A phenylalanine, second from the end of the chain, sits in a short helix at one edge of a binding site built largely from strands. The site belongs to a DUF3850 domain-containing protein from Bacillus, and its partner here is an 86-residue minibinder.

Target sequence: MIVHHLKILPEEFEAISKGAAEVTVSENIYKAKDVLCLHEWKGECTKRVIEVLVLDRRQSLTPGLIVLKIEKMKEGENNSDLFK

Starting binder: GSEEEDEYNYRYLSFQGPDGDNGWMIVAIISPKEVNLVVNINENATPEVIEEARKKGEKVLAKLRKKYPDYEIKYVYQSHRPTLVR

The predicted pose of the binder on its target:
């Protein structure tokens, strides 16, 4: 399992925030059960981040692009005793 | 065929250090009989930040071993540099 850090445009960030189940990428390095940390980027990082789990991947109709099936990571205890 | 047989049951826990994306982040993914503990360190982190991350990761690992003594724990360090999605 790899944690990838990606910059995404605000429109994509908002779509994922509202429950979009797919994201399109240009590289074939993302595998099922990998995690994507999606950093909102608008010429610079805006400090908003969404973490998603990669469920599956498929070829896009557009050559050279890959569509990742994703779900937002289940909410855990970010301030749990584990991290204290 | 039927490709929907796998359900991934997990808990996701994360914590960023005080420098946010410029420092370190620790992620624990707890699934049946397995824990993935990933310490993410910015590629440009100073030696002080790297050592802080290692110390924190070791503390988290010790707590995971105590809390989940029968689980396999995969402990991994990763360097990160955010890149454009496309």

None of these binders has been made or tested, and both the structures and the effects on binding are predictions. Each mutant is built on and compared with the current lead, initially the starting binder. All edits are to the binder.

## Mutant 1: L64R

Binder L64, in the second helix, rests against target L82. With arginine there, the modelled interaction gets weaker and no reliable pose emerges. A charged group probably makes a poor partner for leucine.

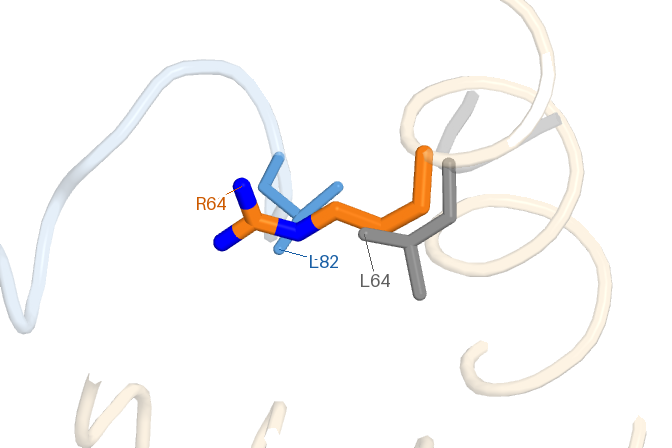
L64R beside target L82, overlaid on the earlier pose, with the old side chain gray, the new one orange and the target blue. In every panel, a dashed line is a polar contact in that particular model; the discussion ignores those that don't recur across predictions.

## Mutant 2: A28G, N36G, V60L

Binder A28 has no steady contact, N36 touches target M1, and V60 meets target F83. The mutant scores below the current lead, and its placement is uncertain. Two new glycines may loosen the binder's strands, but no edit can be singled out.

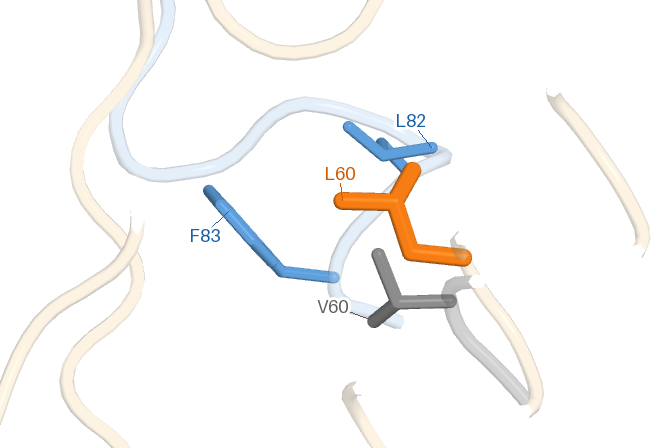
V60L with target L82 and F83, overlaid on the earlier pose.

## Mutant 3: Y10F, F15L, A28G

Binder Y10 lies against target L53, M73 and K74 and hydrogen-bonds to target E71. Binder F15 touches target F83, while A28 has no steady partner. The modelled interaction is essentially unchanged, and the edits are dropped. F10 keeps only target L53, and L15 still reaches target F83, suggesting that the tyrosine's hydrogen bond is dispensable.

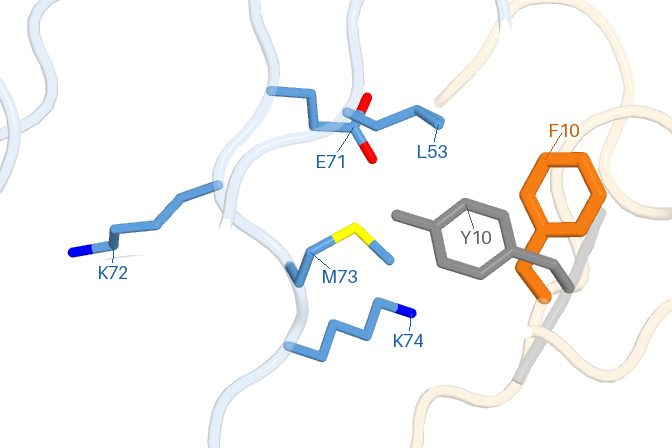
Y10F among target L53, E71, M73 and K74.

## Mutant 4: V60M

Methionine replaces the helical valine that touches target F83. This mutant scores about level with the current lead and is not kept. M60 meets target L82 instead, and binder I26 and K56 also lose target F83. One hydrophobic contact may compensate for the others.

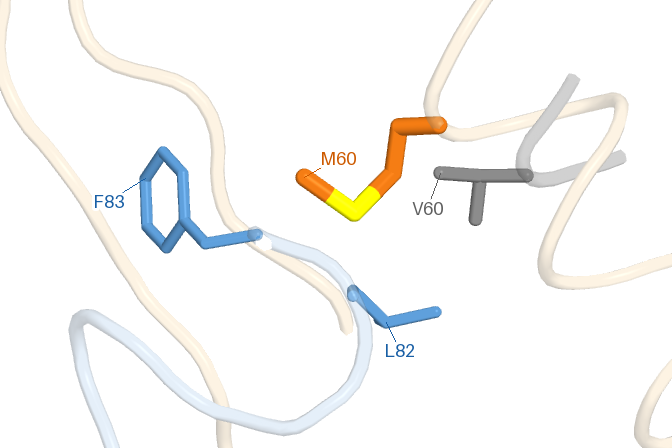
V60M beside target L82 and F83.

## Mutant 5: Y8F, K56A, R81E

Binder Y8 contacts target K33 and L53, K56 touches target F83 and bonds to its backbone, and R81 grazes target H5. The modelled interaction holds steady, so the current lead stays. In a shifted pose, F8 keeps both partners and A56 has none. The hydroxyl at position 8 appears unnecessary.

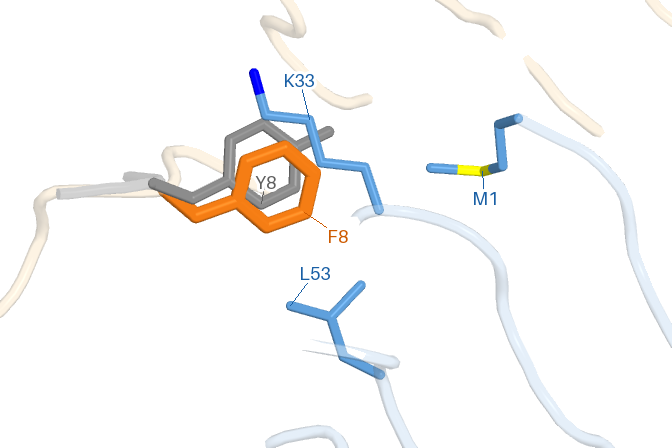
Y8F near target M1, K33 and L53.

## Mutant 6: Y12R

Binder Y12, in the first strand, lies against target E51 and M73 and shares a backbone hydrogen bond with target G76. Arginine makes the modelled interaction stronger, and this mutant becomes the current lead. R12 forms a salt bridge with target E51 while still packing against it. The added charge pairing is the likely benefit.

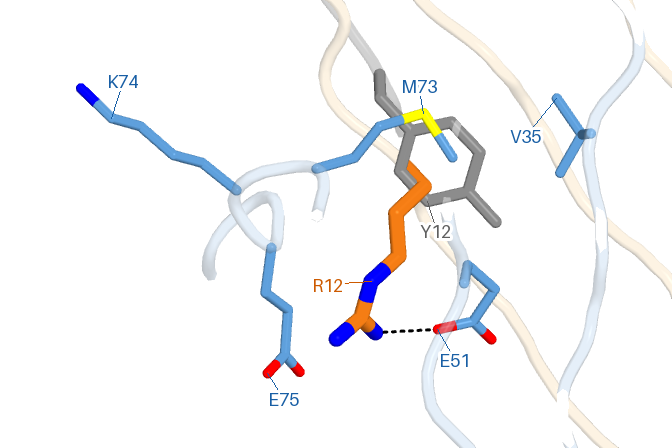
Y12R with target V35, E51, M73, K74 and E75.

## Mutant 7: I29K

In the current lead, binder I29 extends from the second strand to target M1, V35 and M73. The lysine mutant scores below the lead and cannot be placed with confidence. Burying a charge among these nonpolar side chains is probably costly.

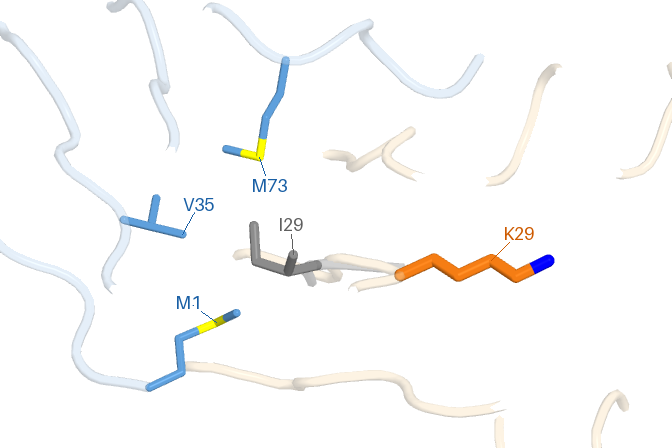
I29K with target M1, V35 and M73, overlaid on the earlier pose.

## Mutant 8: R11Y, N36M, H80S

Binder R11 brushes target E75, N36 contacts target M1, and H80 rests on target H5. Together the edits leave the modelled interaction far weaker. Losing the histidine pairing may contribute, but with no dependable pose and three simultaneous changes, the cause remains open.

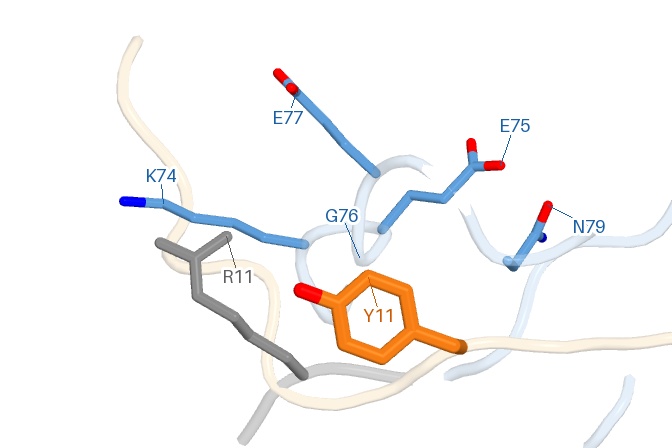
R11Y near target K74, E75, G76, E77 and N79, overlaid on the earlier pose.

## Mutant 9: H80N

Here only binder H80 changes, where the fourth strand meets target H5. Asparagine scores below histidine. Its contacts are uncertain, but a small amide plausibly offers less packing surface than an imidazole ring.

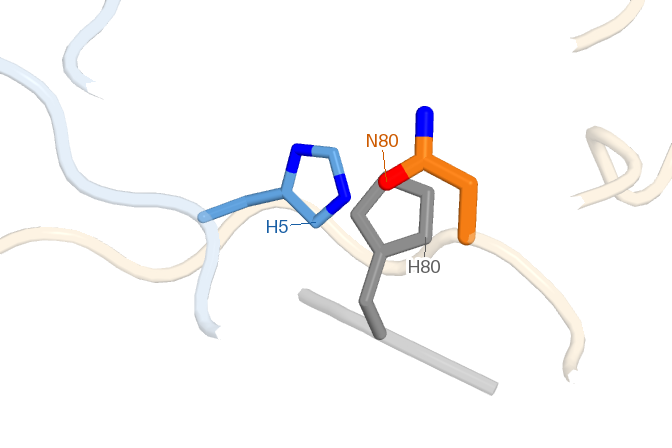
H80N beside target H5.

## Mutant 10: D21M, V27L, K67R

Binder D21 lies at the fringe of target K7 and C45, V27 just reaches target V3 and C37, and K67 has no steady partner. The mutant scores above the current lead and replaces it. M21 now packs against target H39 and C45, and L27 against target V3. R67 hydrogen-bonds to target N79 and forms a salt bridge with target D81. Both fuller packing and the new polar links may help.

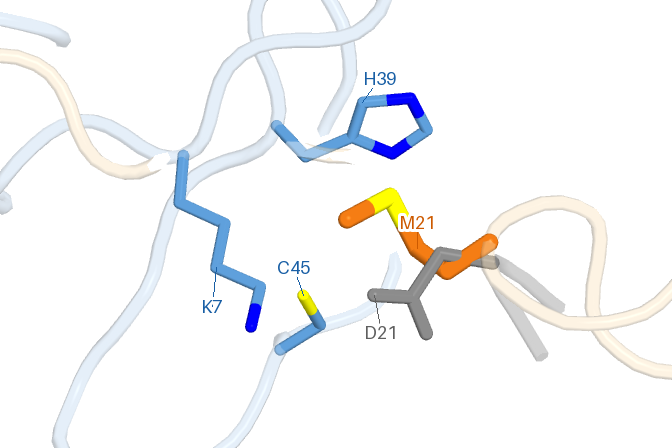
D21M with target K7, H39 and C45.

## Mutant 11: L64H

Histidine takes the place of the leucine facing target L82. The modelled interaction gets much weaker, with no trustworthy pose. A rigid, polar ring probably cannot reproduce the fit between two leucines.

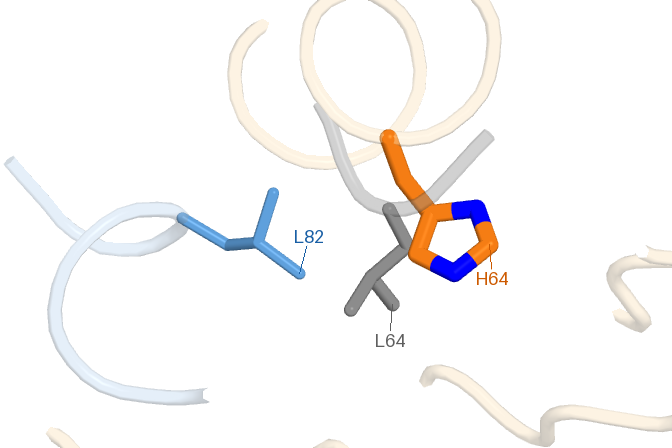
L64H beside target L82.

## Mutant 12: R67K

This edit returns binder R67, the partner of target N79 and D81, to lysine. The result scores below the current lead. In a shifted pose, K67 hydrogen-bonds to target N78 and N79 but lacks the salt bridge. Arginine itself therefore contributes, perhaps because its broad guanidinium group can engage several partners while reaching the carboxylate.

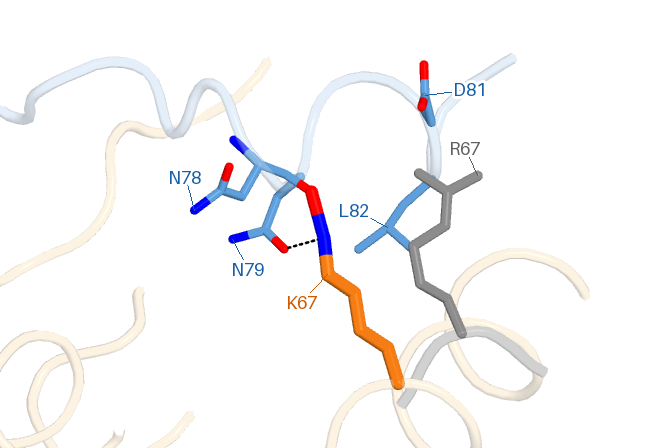
R67K among target N78, N79, D81 and L82.

## Mutant 13: Y68R

Binder Y68, in a loop, makes only glancing contact with target N79. Arginine here weakens the modelled interaction. R68 finds no steady partner, the pose moves, and binder I29 loses target M1. The local contacts do not explain the loss, though tyrosine may support the binder's own fold.

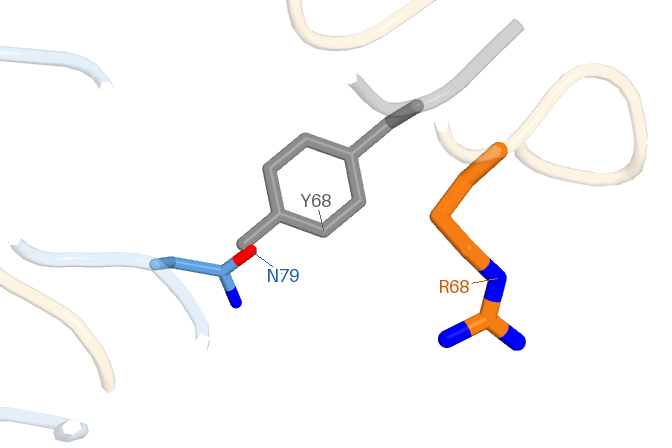
Y68R near target N79.

## Mutant 14: R12Y, M21D, T83Q

In the current lead, binder R12 forms salt bridges with target E51 and E75, M21 contacts target H39 and C45, and T83 pairs its backbone with target H5 and K7. The mutant scores below the lead. Y12 hydrogen-bonds to target E51 without a salt bridge, D21 only skims the surface, and Q83 preserves the backbone pairing. The two reversions seem the likelier causes, though neither is isolated here.

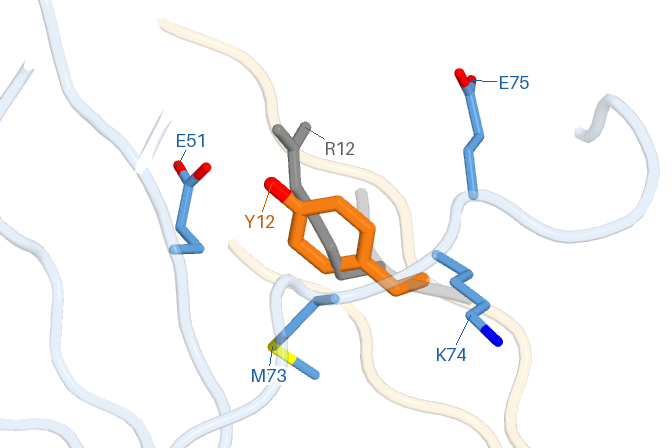
R12Y with target E51, M73, K74 and E75.

## Mutant 15: Y8L

Binder Y8, in the first helix, only brushes target L53 in the current lead. With leucine, the modelled interaction becomes far weaker. L8 has no steady contact, and the shifted pose separates binder I29 from target M1 and binder V85 from target I8. Since phenylalanine is tolerated in mutant 5, an aromatic ring may help seat the binder, although so light a contact hardly explains so large a loss.

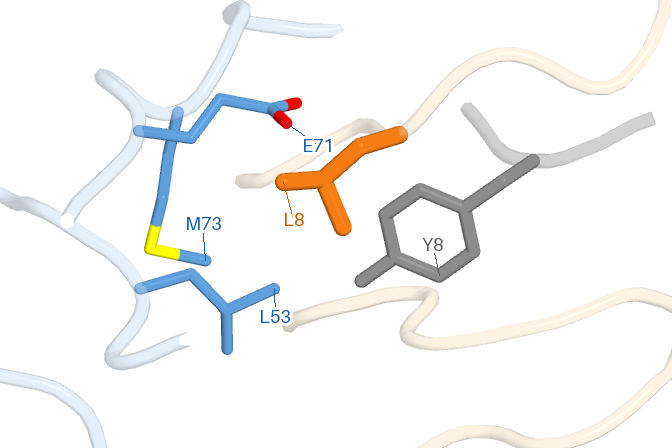
Y8L near target L53, E71 and M73, with the old binder overlaid on the new pose.

## Mutant 16: L64P

Proline is substituted for binder L64, opposite target L82. This mutant scores far below the current lead, and its pose is unresolved. Proline lacks the backbone hydrogen that a helix needs, so it may distort the helix as well as remove the leucine contact.

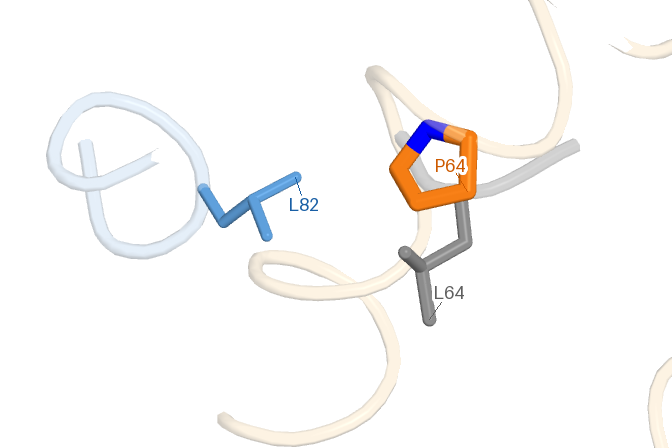
L64P beside target L82, overlaid on the earlier pose.

## Mutant 17: F15E

Glutamate replaces binder F15, whose ring meets target F83 from the first strand. The modelled interaction gets far stronger, making this the current lead. E15 still touches target F83. Nearby, binder L13 gains target L82, while binder S14 and P18 gain backbone hydrogen bonds to target N79 and K47, respectively; binder V85 loses target L6. Glutamate's own contact does not explain the gain, which may come from a better seating of the strand.

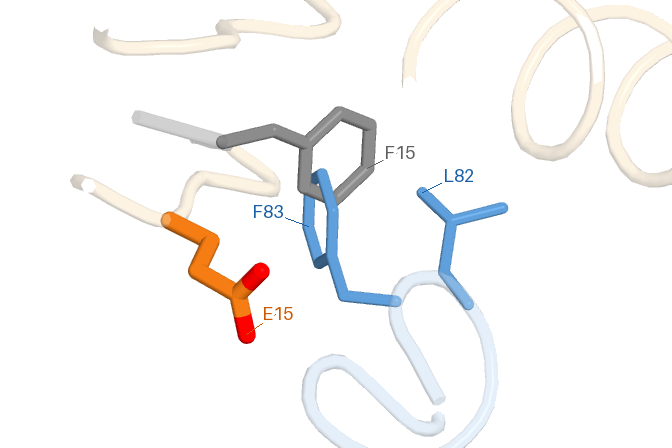
F15E with target L82 and F83.

## Mutant 18: L64W

Binder L64, still against target L82, becomes tryptophan. The mutant scores far below the current lead and yields no credible pose. The indole is probably too bulky, suggesting that shape matters here as well as hydrophobicity.

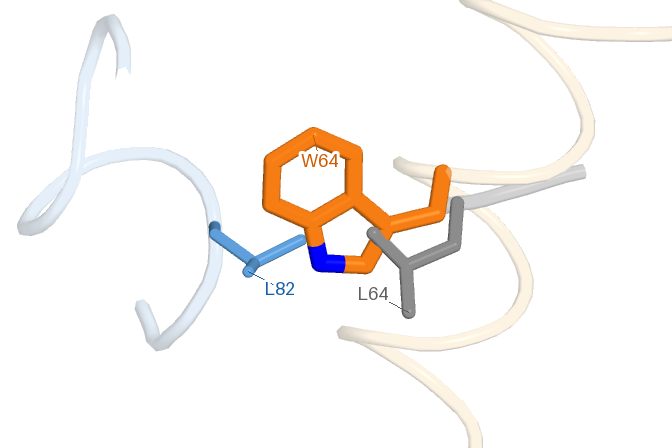
L64W beside target L82.

## What the target asks of a binder

The best design is mutant 17, which carries Y12R, F15E, D21M, V27L and K67R. It scores far above the start, and its interface is predicted with confidence.

Final binder: GSEEEDEYNYRRLSEQGPDGMNGWMILAIISPKEVNLVVNINENATPEVIEEARKKGEKVLAKLRKRYPDYEIKYVYQSHRPTLVR

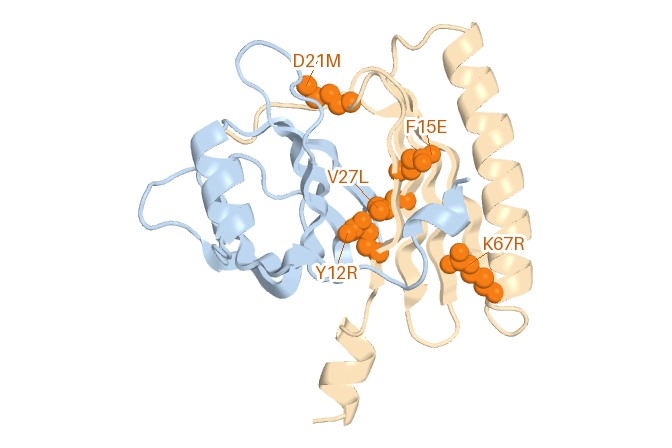
The final complex, with the target pale blue, the binder pale orange and side chains that differ from the start as orange spheres.

At the target's terminal helix, the predictions favor nonpolar packing on L82 and F83, supplied by binder L13, I26, V60 and L64. Leucine at position 64 outperforms arginine, histidine, proline and tryptophan. Arginine is preferred at binder position 67, opposite target D81, and at position 12, opposite target E51. Glutamate is strongly favored over phenylalanine at position 15, apparently for indirect reasons.

Across the target's strands, the favored design sets a hydrophobic I29 against target M1, V35 and M73, keeps H80 on target H5, and presents an aromatic residue at position 8 to target K33 and L53. Binder M21 and L27 add packing, though their separate value is untested, and T83 and V85 attach the binder's tail through backbone hydrogen bonds. The predictions argue against charge at the hydrophobic positions 29 and 64, smaller side chains at 8 and 80, and assuming that a residue with little target contact, such as binder Y68, is free to change.